A lone tryptophan, on a helix near the end of the chain, marks one edge of the binding site on this target, a DUF4258 domain-containing protein from Candidatus Methanofastidiosa. The binder is a nanobody. All structures and outcomes here are computed predictions of binding, with nothing measured at the bench.

Target sequence: MPQNQKNEVQELKEKLKLFSKDNVQYSDHFLIRMAQRDGNLEEVIALLLNPEKLVYFYKEKSNQGEIVYNLHFKISNTKTLKLPVIINRSGHKNLYIITYIMIYEPWKKAAKKWIY

Starting nanobody: QVQLVESGGGLVQAGGSLRLSCAVSGRVSSIDDVGWFRQAPGKEREFVAGINWYSGRTYVADSAKGRFTISRDNAKNSVYLQMDSLKPEDTALYYCAAIDFPLGDDIRQSYLYEYWGQGTQVTVSS

Here is the predicted structure of the unmutated complex.
């Protein structure tokens, strides 16, 4: 991983730690996908707010012009959880989770699809 | 689990044509939408075209309208992108992607796609 990417991940971890459980919001789409993948909301919140397992991210714009952070968490040597989130949506202090994507690959392989 | 494998990329002169194929395997019955995305060096991945697996309804990005056609062959579990009148600006790595379970969301949003192929390179020379 390039050195500036490691610095960016560490900076994002420090930013995420500034949020609390009451700041976490999510779409109905996220709830449905999490349920389909046998996920647990309390575990997702813990991953976001204590983000030791965050290993990679990339940014993109939504159709509405918001910056989407595609967060990648190492769940195991064979599983990566991808959470697309918007930070401070509409200018309010929040973490808005768009969906829940479980990738059955090691995180470096999952991230390789997005590293050009 | 769903697996996607793209093929059909290559080098072509401007004005030429290519046909990309996306073979879908695994739990194919759960697939709702299949889309093509592309990414040029240093640029964000962008939507090119998509098709609903069951209805056959298609969506084509403005940059590709009139030049690219997406189609499906459900008997072969495949989706095709016919690319005509290619321009150097179409040079990119092209990815096939799929959405599991219909939610009625905008299929142009890459962060909603759960399964991705490894990509096939298209290079258009001037």

That tryptophan, target Trp114, lies against Arg45 and Trp116 of the nanobody's framework. Most other contacts come from CDR3, the third binding loop, which reaches a target helix bearing His29, Arg33 and Arg37 and the strands and loops around Glu60. Residues are numbered sequentially along each chain, without an antibody scheme. Each candidate is made from the best design so far, called the parent.

## Candidate 1

Q: What does Y111R do, trading an aromatic ring in CDR3 for a positive charge?

A: It is predicted to destabilize the complex. Tyr111 rests on target Glu60, Ser62, Val68, Pro84 and Ile98, whereas the arginine candidate has no reliable pose. Arginine could in principle pair with Glu60, but it probably suits the three nonpolar neighbors poorly.

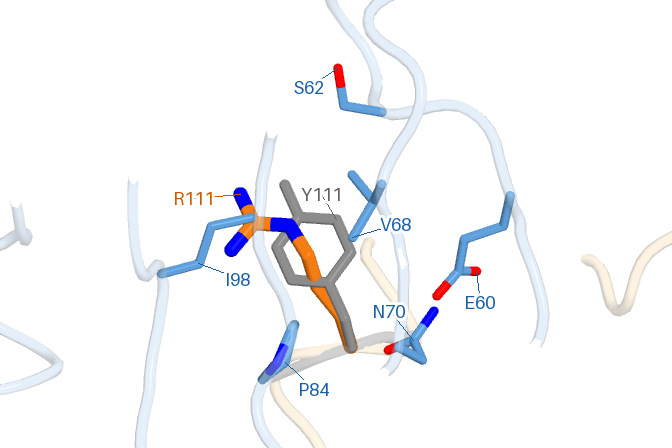
Y111R is laid onto the parent's pose, with the old side chain gray, the new one orange, and target residues including Glu60, Val68 and Pro84 blue. Dashes in these pictures mark polar contacts in a single prediction; the text follows the consensus of the predictions, so the two can differ.

## Candidate 2

Q: How does L112I, an exchange of isomers in CDR3, fare?

A: The model finds it less likely to bind. Leu112 only grazes target His29 and Ile98, and the isoleucine candidate cannot be placed with confidence. Branching nearer the backbone may disturb the loop, though such faint contacts explain little.

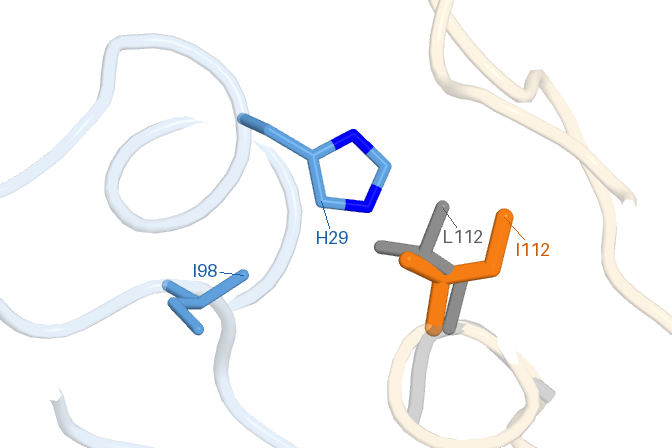
L112I is shown beside target His29 and Ile98.

## Candidate 3

Q: What happens when L103F adds a ring to CDR3?

A: The change is predicted to be deleterious. Leu103 sits against His29 and Ile32 on the target helix, but no dependable arrangement emerges with phenylalanine. The larger, stiffer side chain may fit that surface less easily.

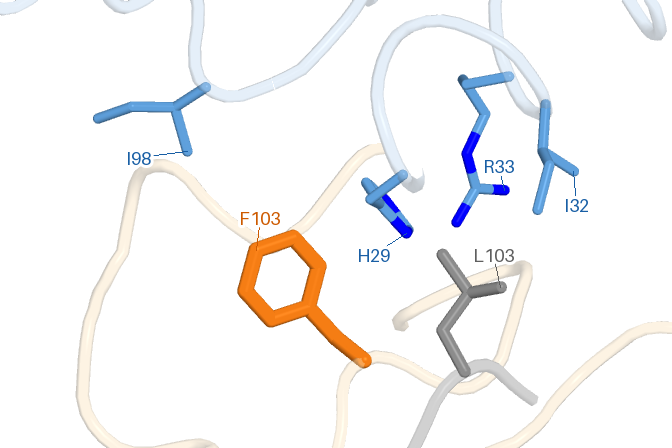
L103F appears with target His29, Ile32, Arg33 and Ile98.

## Candidate 4

Q: What comes of pairing R108I with Y111W in CDR3?

A: Together they are predicted to destabilize the complex. In the parent, Arg108 brushes target Asn63 and Tyr111 covers the patch around target Val68. The new contacts are uncertain. Tryptophan may be too bulky there, but neither change is tested alone.

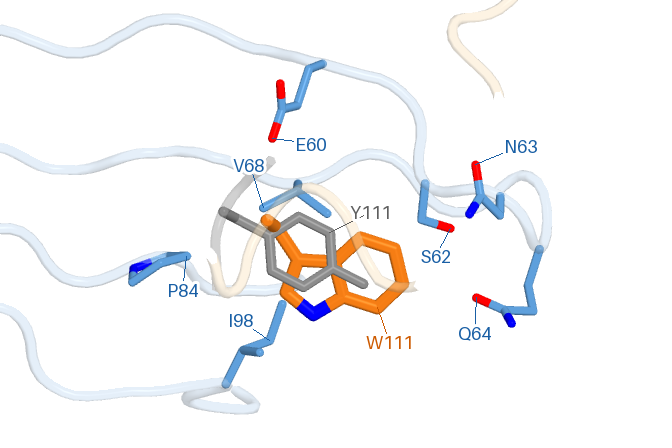
Y111W is drawn among target residues including Ser62, Val68, Pro84 and Ile98.

## Candidate 5

Q: How does the loop take two asparagines, Q109N and Y111N?

A: This candidate is less likely to bind, by the model, and its pose is unresolved. Gln109 hydrogen-bonds to the backbone of target Asn63, which a shorter amide may miss. Asparagine also offers much less packing surface than Tyr111, so either change could be responsible.

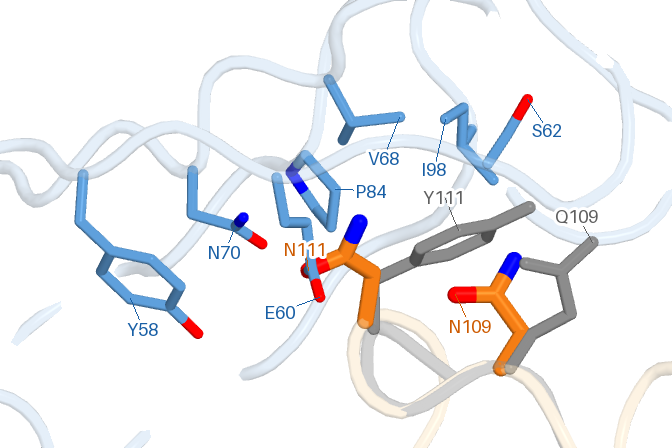
Q109N and Y111N are overlaid on the parent's pose near target Glu60, Ser62 and Val68.

## Candidate 6

Q: What does L112M, which puts an unbranched side chain in CDR3, do?

A: It is predicted to stabilize the complex, and this candidate becomes the parent. Where leucine hardly reaches target His29, Met112 packs against it, although binder Phe101 loses contact with target Ile32. Methionine's length and flexibility plausibly give it a reach that both leucine and isoleucine lack.

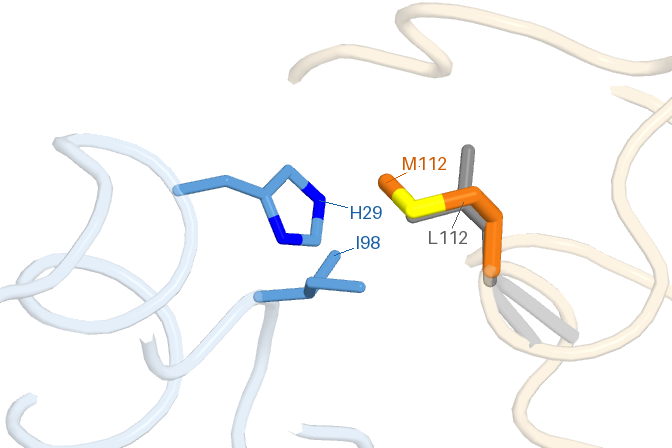
L112M is shown next to target His29 and Ile98.

## Candidate 7

Q: What follows when S110A removes a hydroxyl from CDR3?

A: The change is predicted to be strongly deleterious. Ser110 hydrogen-bonds to target Glu60. Alanine's side chain cannot, and the model finds no convincing pose for the candidate. Since the two residues differ by a single oxygen, that bond probably matters.

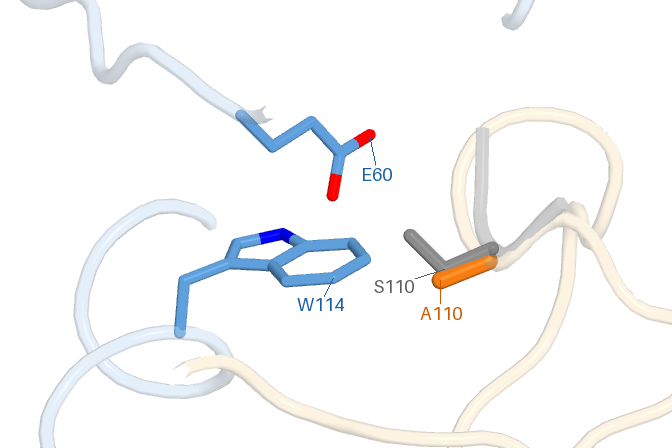
S110A appears with target Glu60 and Trp114.

## Candidate 8

Q: And S110K, which brings a positive charge to the same position?

A: By the model, binding becomes far less likely. Lysine might seem a natural partner for target Glu60, yet no settled contact replaces serine's hydrogen bond. The position seems to need a short donor, and lysine may overshoot.

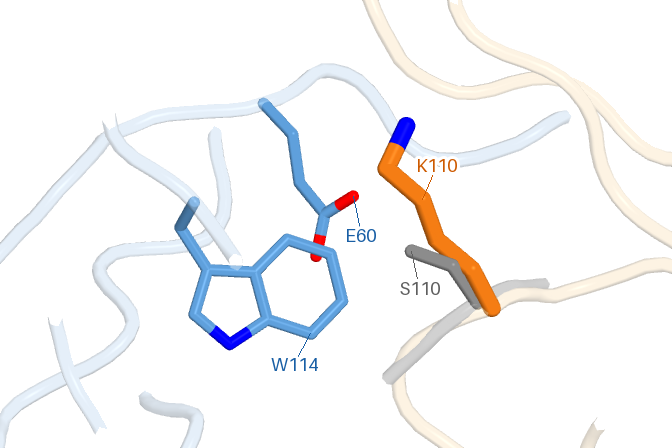
S110K is drawn near target Glu60 and Trp114.

## Candidate 9

Q: How do D106E and E114S, which alter two acidic CDR3 residues, work out?

A: The pair is predicted to destabilize the complex. In the parent, Asp106 hydrogen-bonds to target Asn63, while Glu114 forms salt bridges with target Arg33 and Arg37 and lies against target Ile101. The candidate's own contacts are unclear. Losing the charge at 114 is a plausible cause, though the longer acid at 106 may contribute.

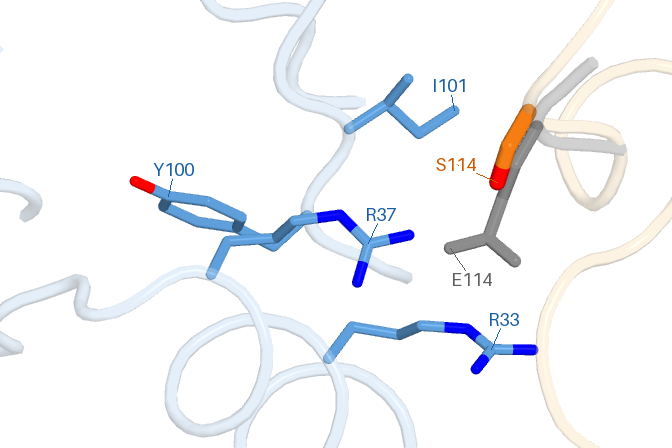
E114S is shown with target Arg33, Arg37, Tyr100 and Ile101.

## Candidate 10

Q: What about S110V, with its small, branched side chain?

A: Valine is predicted to be deleterious, though less severely than alanine or lysine. It cannot reproduce serine's bond to target Glu60, and it yields no trustworthy pose. The contacts do not explain why the penalty is milder.

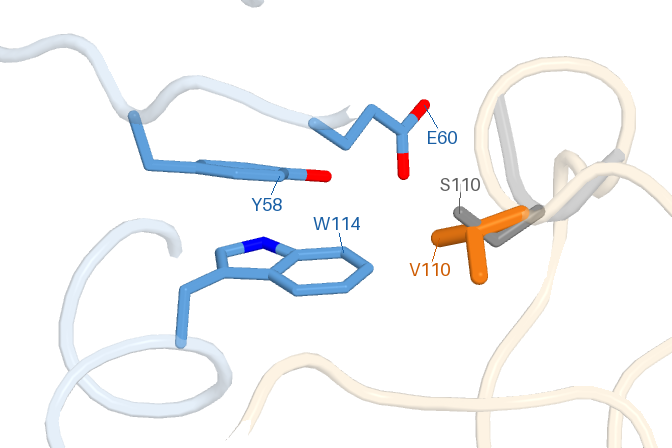
S110V appears beside target Tyr58, Glu60 and Trp114.

## Candidate 11

Q: What results from making CDR3 less polar with R108Y and Q109L?

A: The model predicts a greatly destabilized complex, with no clear binding mode. Arg108 has little contact to lose, but Gln109 in this parent lies against target Ser62 and Asn63 and hydrogen-bonds to both the backbone and side chain of Asn63. Leucine's side chain forms no hydrogen bonds, which makes it the likelier cause.

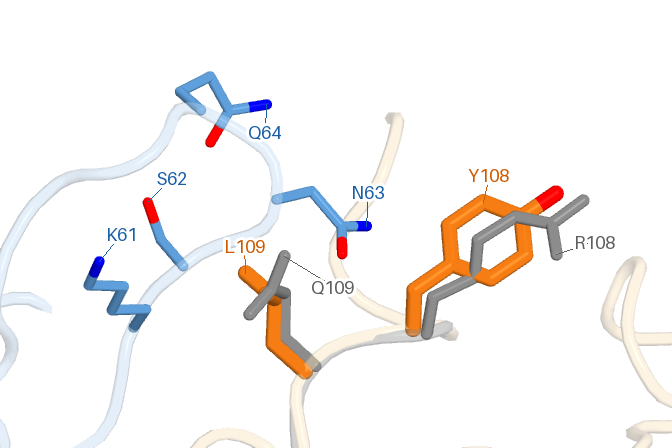
R108Y and Q109L are laid onto the parent's pose along target Lys61, Ser62, Asn63 and Gln64.

## Candidate 12

Q: How does Y111L, a purely nonpolar replacement, perform?

A: It makes binding much less likely, according to the model. Tyrosine spans both polar and nonpolar target residues, from Glu60 and Ser62 to Val68, Pro84 and Ile98, while the leucine candidate finds no definite position. Hydrophobicity alone appears insufficient without the ring's shape or hydroxyl.

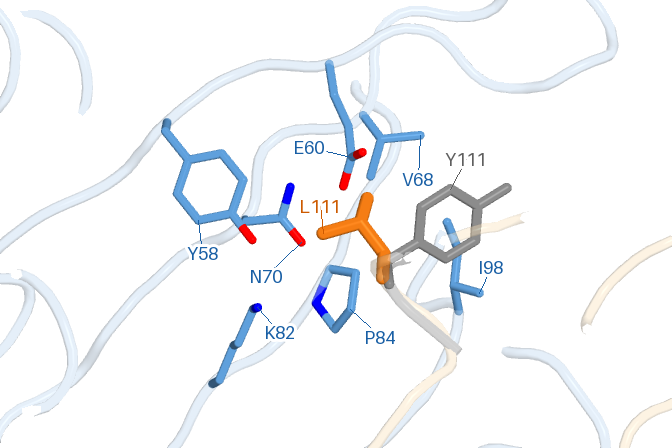
Y111L is overlaid on the parent's pose near target Glu60, Val68, Pro84 and Ile98.

## Candidate 13

Q: What do two new charges do, Y54R in CDR2 and Q109E in CDR3?

A: They are predicted to be beneficial, and both pass into the new parent. Position 54 makes no lasting target contact before or after. Glu109, similar in shape to glutamine, keeps the packing on target Ser62 and Asn63 and the bond to the Asn63 backbone. Its other bond to Asn63 disappears, as do binder Asp106's bond to that residue and binder Glu114's packing on target Arg33. These contacts do not account for the gain, and neither change can be credited alone.

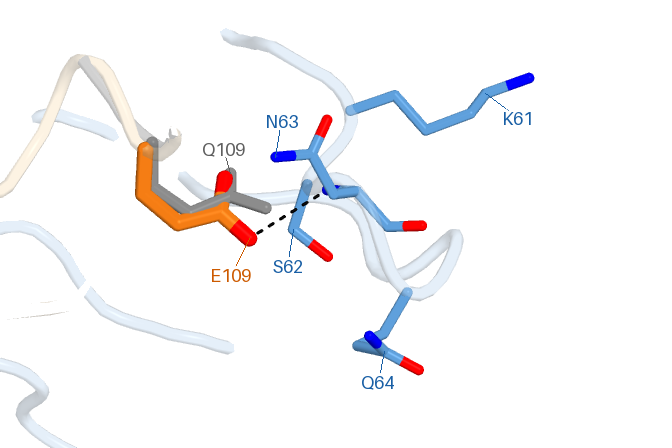
Q109E is shown with target Lys61, Ser62, Asn63 and Gln64.

## Candidate 14

Q: Where do I99E and Y111G, both in CDR3, lead?

A: The combination is predicted to be highly deleterious, and the model cannot place it reliably. Ile99 only skims target Arg33, so an acid there could conceivably add a salt bridge. Glycine, however, removes the whole Tyr111 ring from its patch, which probably outweighs any such benefit.

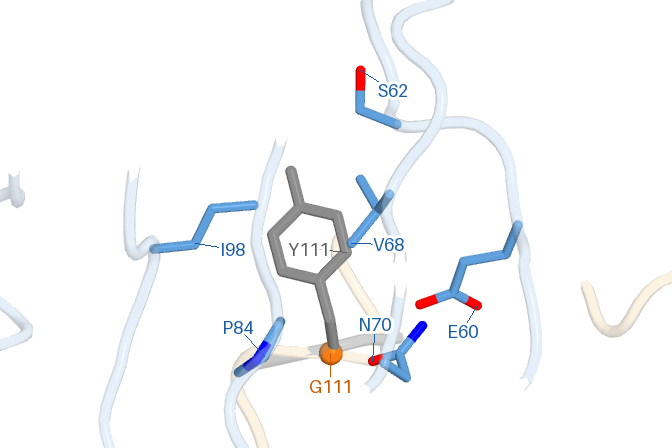
Y111G is drawn among target residues including Ser62, Val68, Pro84 and Ile98.

## Candidate 15

Q: What does R108Y do on its own?

A: It is predicted to stabilize the complex and is carried forward. Like arginine, Tyr108 makes only glancing contact with target Asn63. The differences lie at the target helix: binder Ile99 now packs against Arg33, Asp100 gains a salt bridge to it, and Phe101 meets His29 as Leu103 eases away. Tyrosine may therefore act indirectly, through the loop's shape. This also points to Q109L as the problem in candidate 11, although the parents differ.

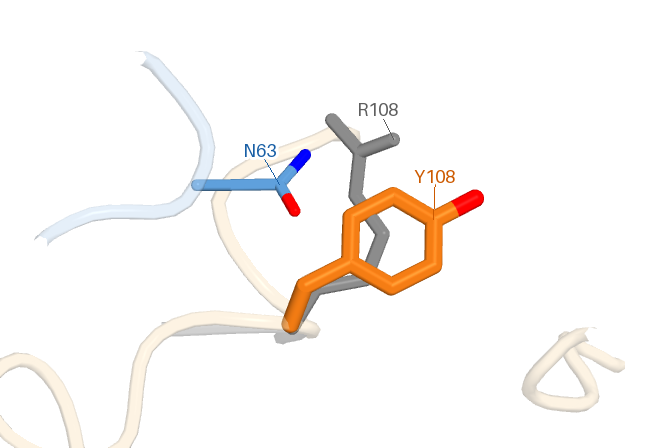
R108Y appears beside target Asn63.

## Candidate 16

Q: How does CDR3 respond to D100G together with L103F?

A: The candidate is less likely to bind, by the model. Asp100's salt bridges with target Arg33 and Arg37 give way to a hydrogen bond from the glycine backbone to Arg33. Phe103 packs on target His29, which leucine only grazes, and binder Glu114 regains packing on Arg33. However, Ile99 loses its packing on Arg33, and Phe101 leaves target His29 and Ile32. The new contacts apparently fail to repay the lost ones.

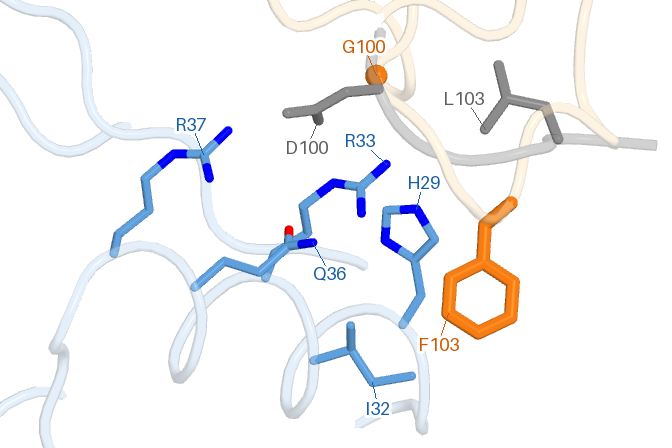
D100G and L103F are shown with target His29, Ile32, Arg33, Gln36 and Arg37.

## Candidate 17

Q: What happens when Y111N removes one aromatic side chain and E114W adds another?

A: The complex is predicted to be sharply destabilized, with no credible pose. Asparagine is too small to cover Tyr111's patch, and tryptophan cannot form Glu114's salt bridges with target Arg33 and Arg37. Both losses may contribute.

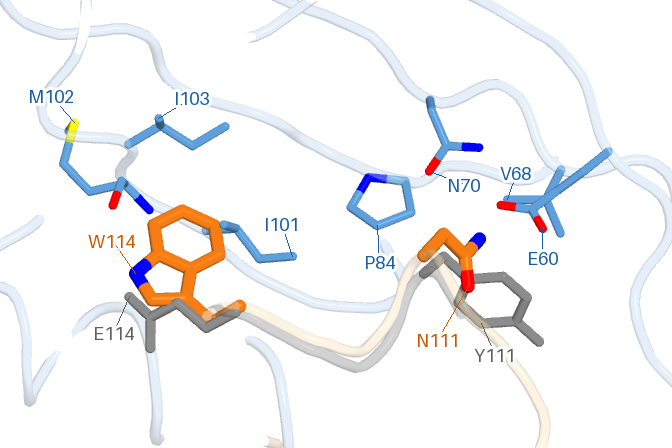
Y111N and E114W are laid onto the parent's pose near target Glu60, Val68, Pro84 and Ile101.

## What the target wants

The best design is candidate 15, carrying Y54R, R108Y, Q109E and L112M. The model rates it far more likely to bind than the starting nanobody, with moderate confidence in its interface.

Final nanobody: QVQLVESGGGLVQAGGSLRLSCAVSGRVSSIDDVGWFRQAPGKEREFVAGINWRSGRTYVADSAKGRFTISRDNAKNSVYLQMDSLKPEDTALYYCAAIDFPLGDDIYESYMYEYWGQGTQVTVSS

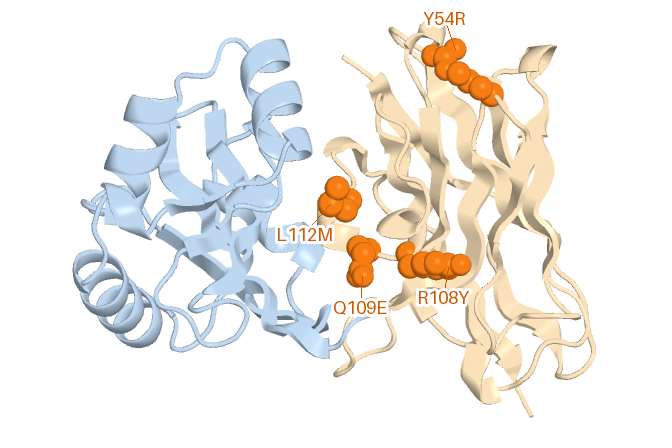
The whole final complex shows the target in pale blue and the binder in pale orange, with side chains that differ from the start as orange spheres.

The predictions favor an interface carried by CDR3, with framework Arg45 and Trp116 resting on target Trp114. They favor tyrosine at binder position 111 over the target's Val68, Pro84 and Ile98, and serine at 110 to bond with Glu60. Acids at binder positions 100 and 114 complement target Arg33 and Arg37, though their value is inferred from paired changes. A flexible methionine at 112 joins Phe101 against target His29, and a polar side chain of glutamine's or glutamate's length at 109 suits the Asn63 loop. Tyrosine is preferred to arginine at 108 despite touching little.

By the same predictions, a designer should avoid replacing Tyr111 or Ser110, stripping away the acids that face the target's arginines, or placing isoleucine at 112 or phenylalanine at 103.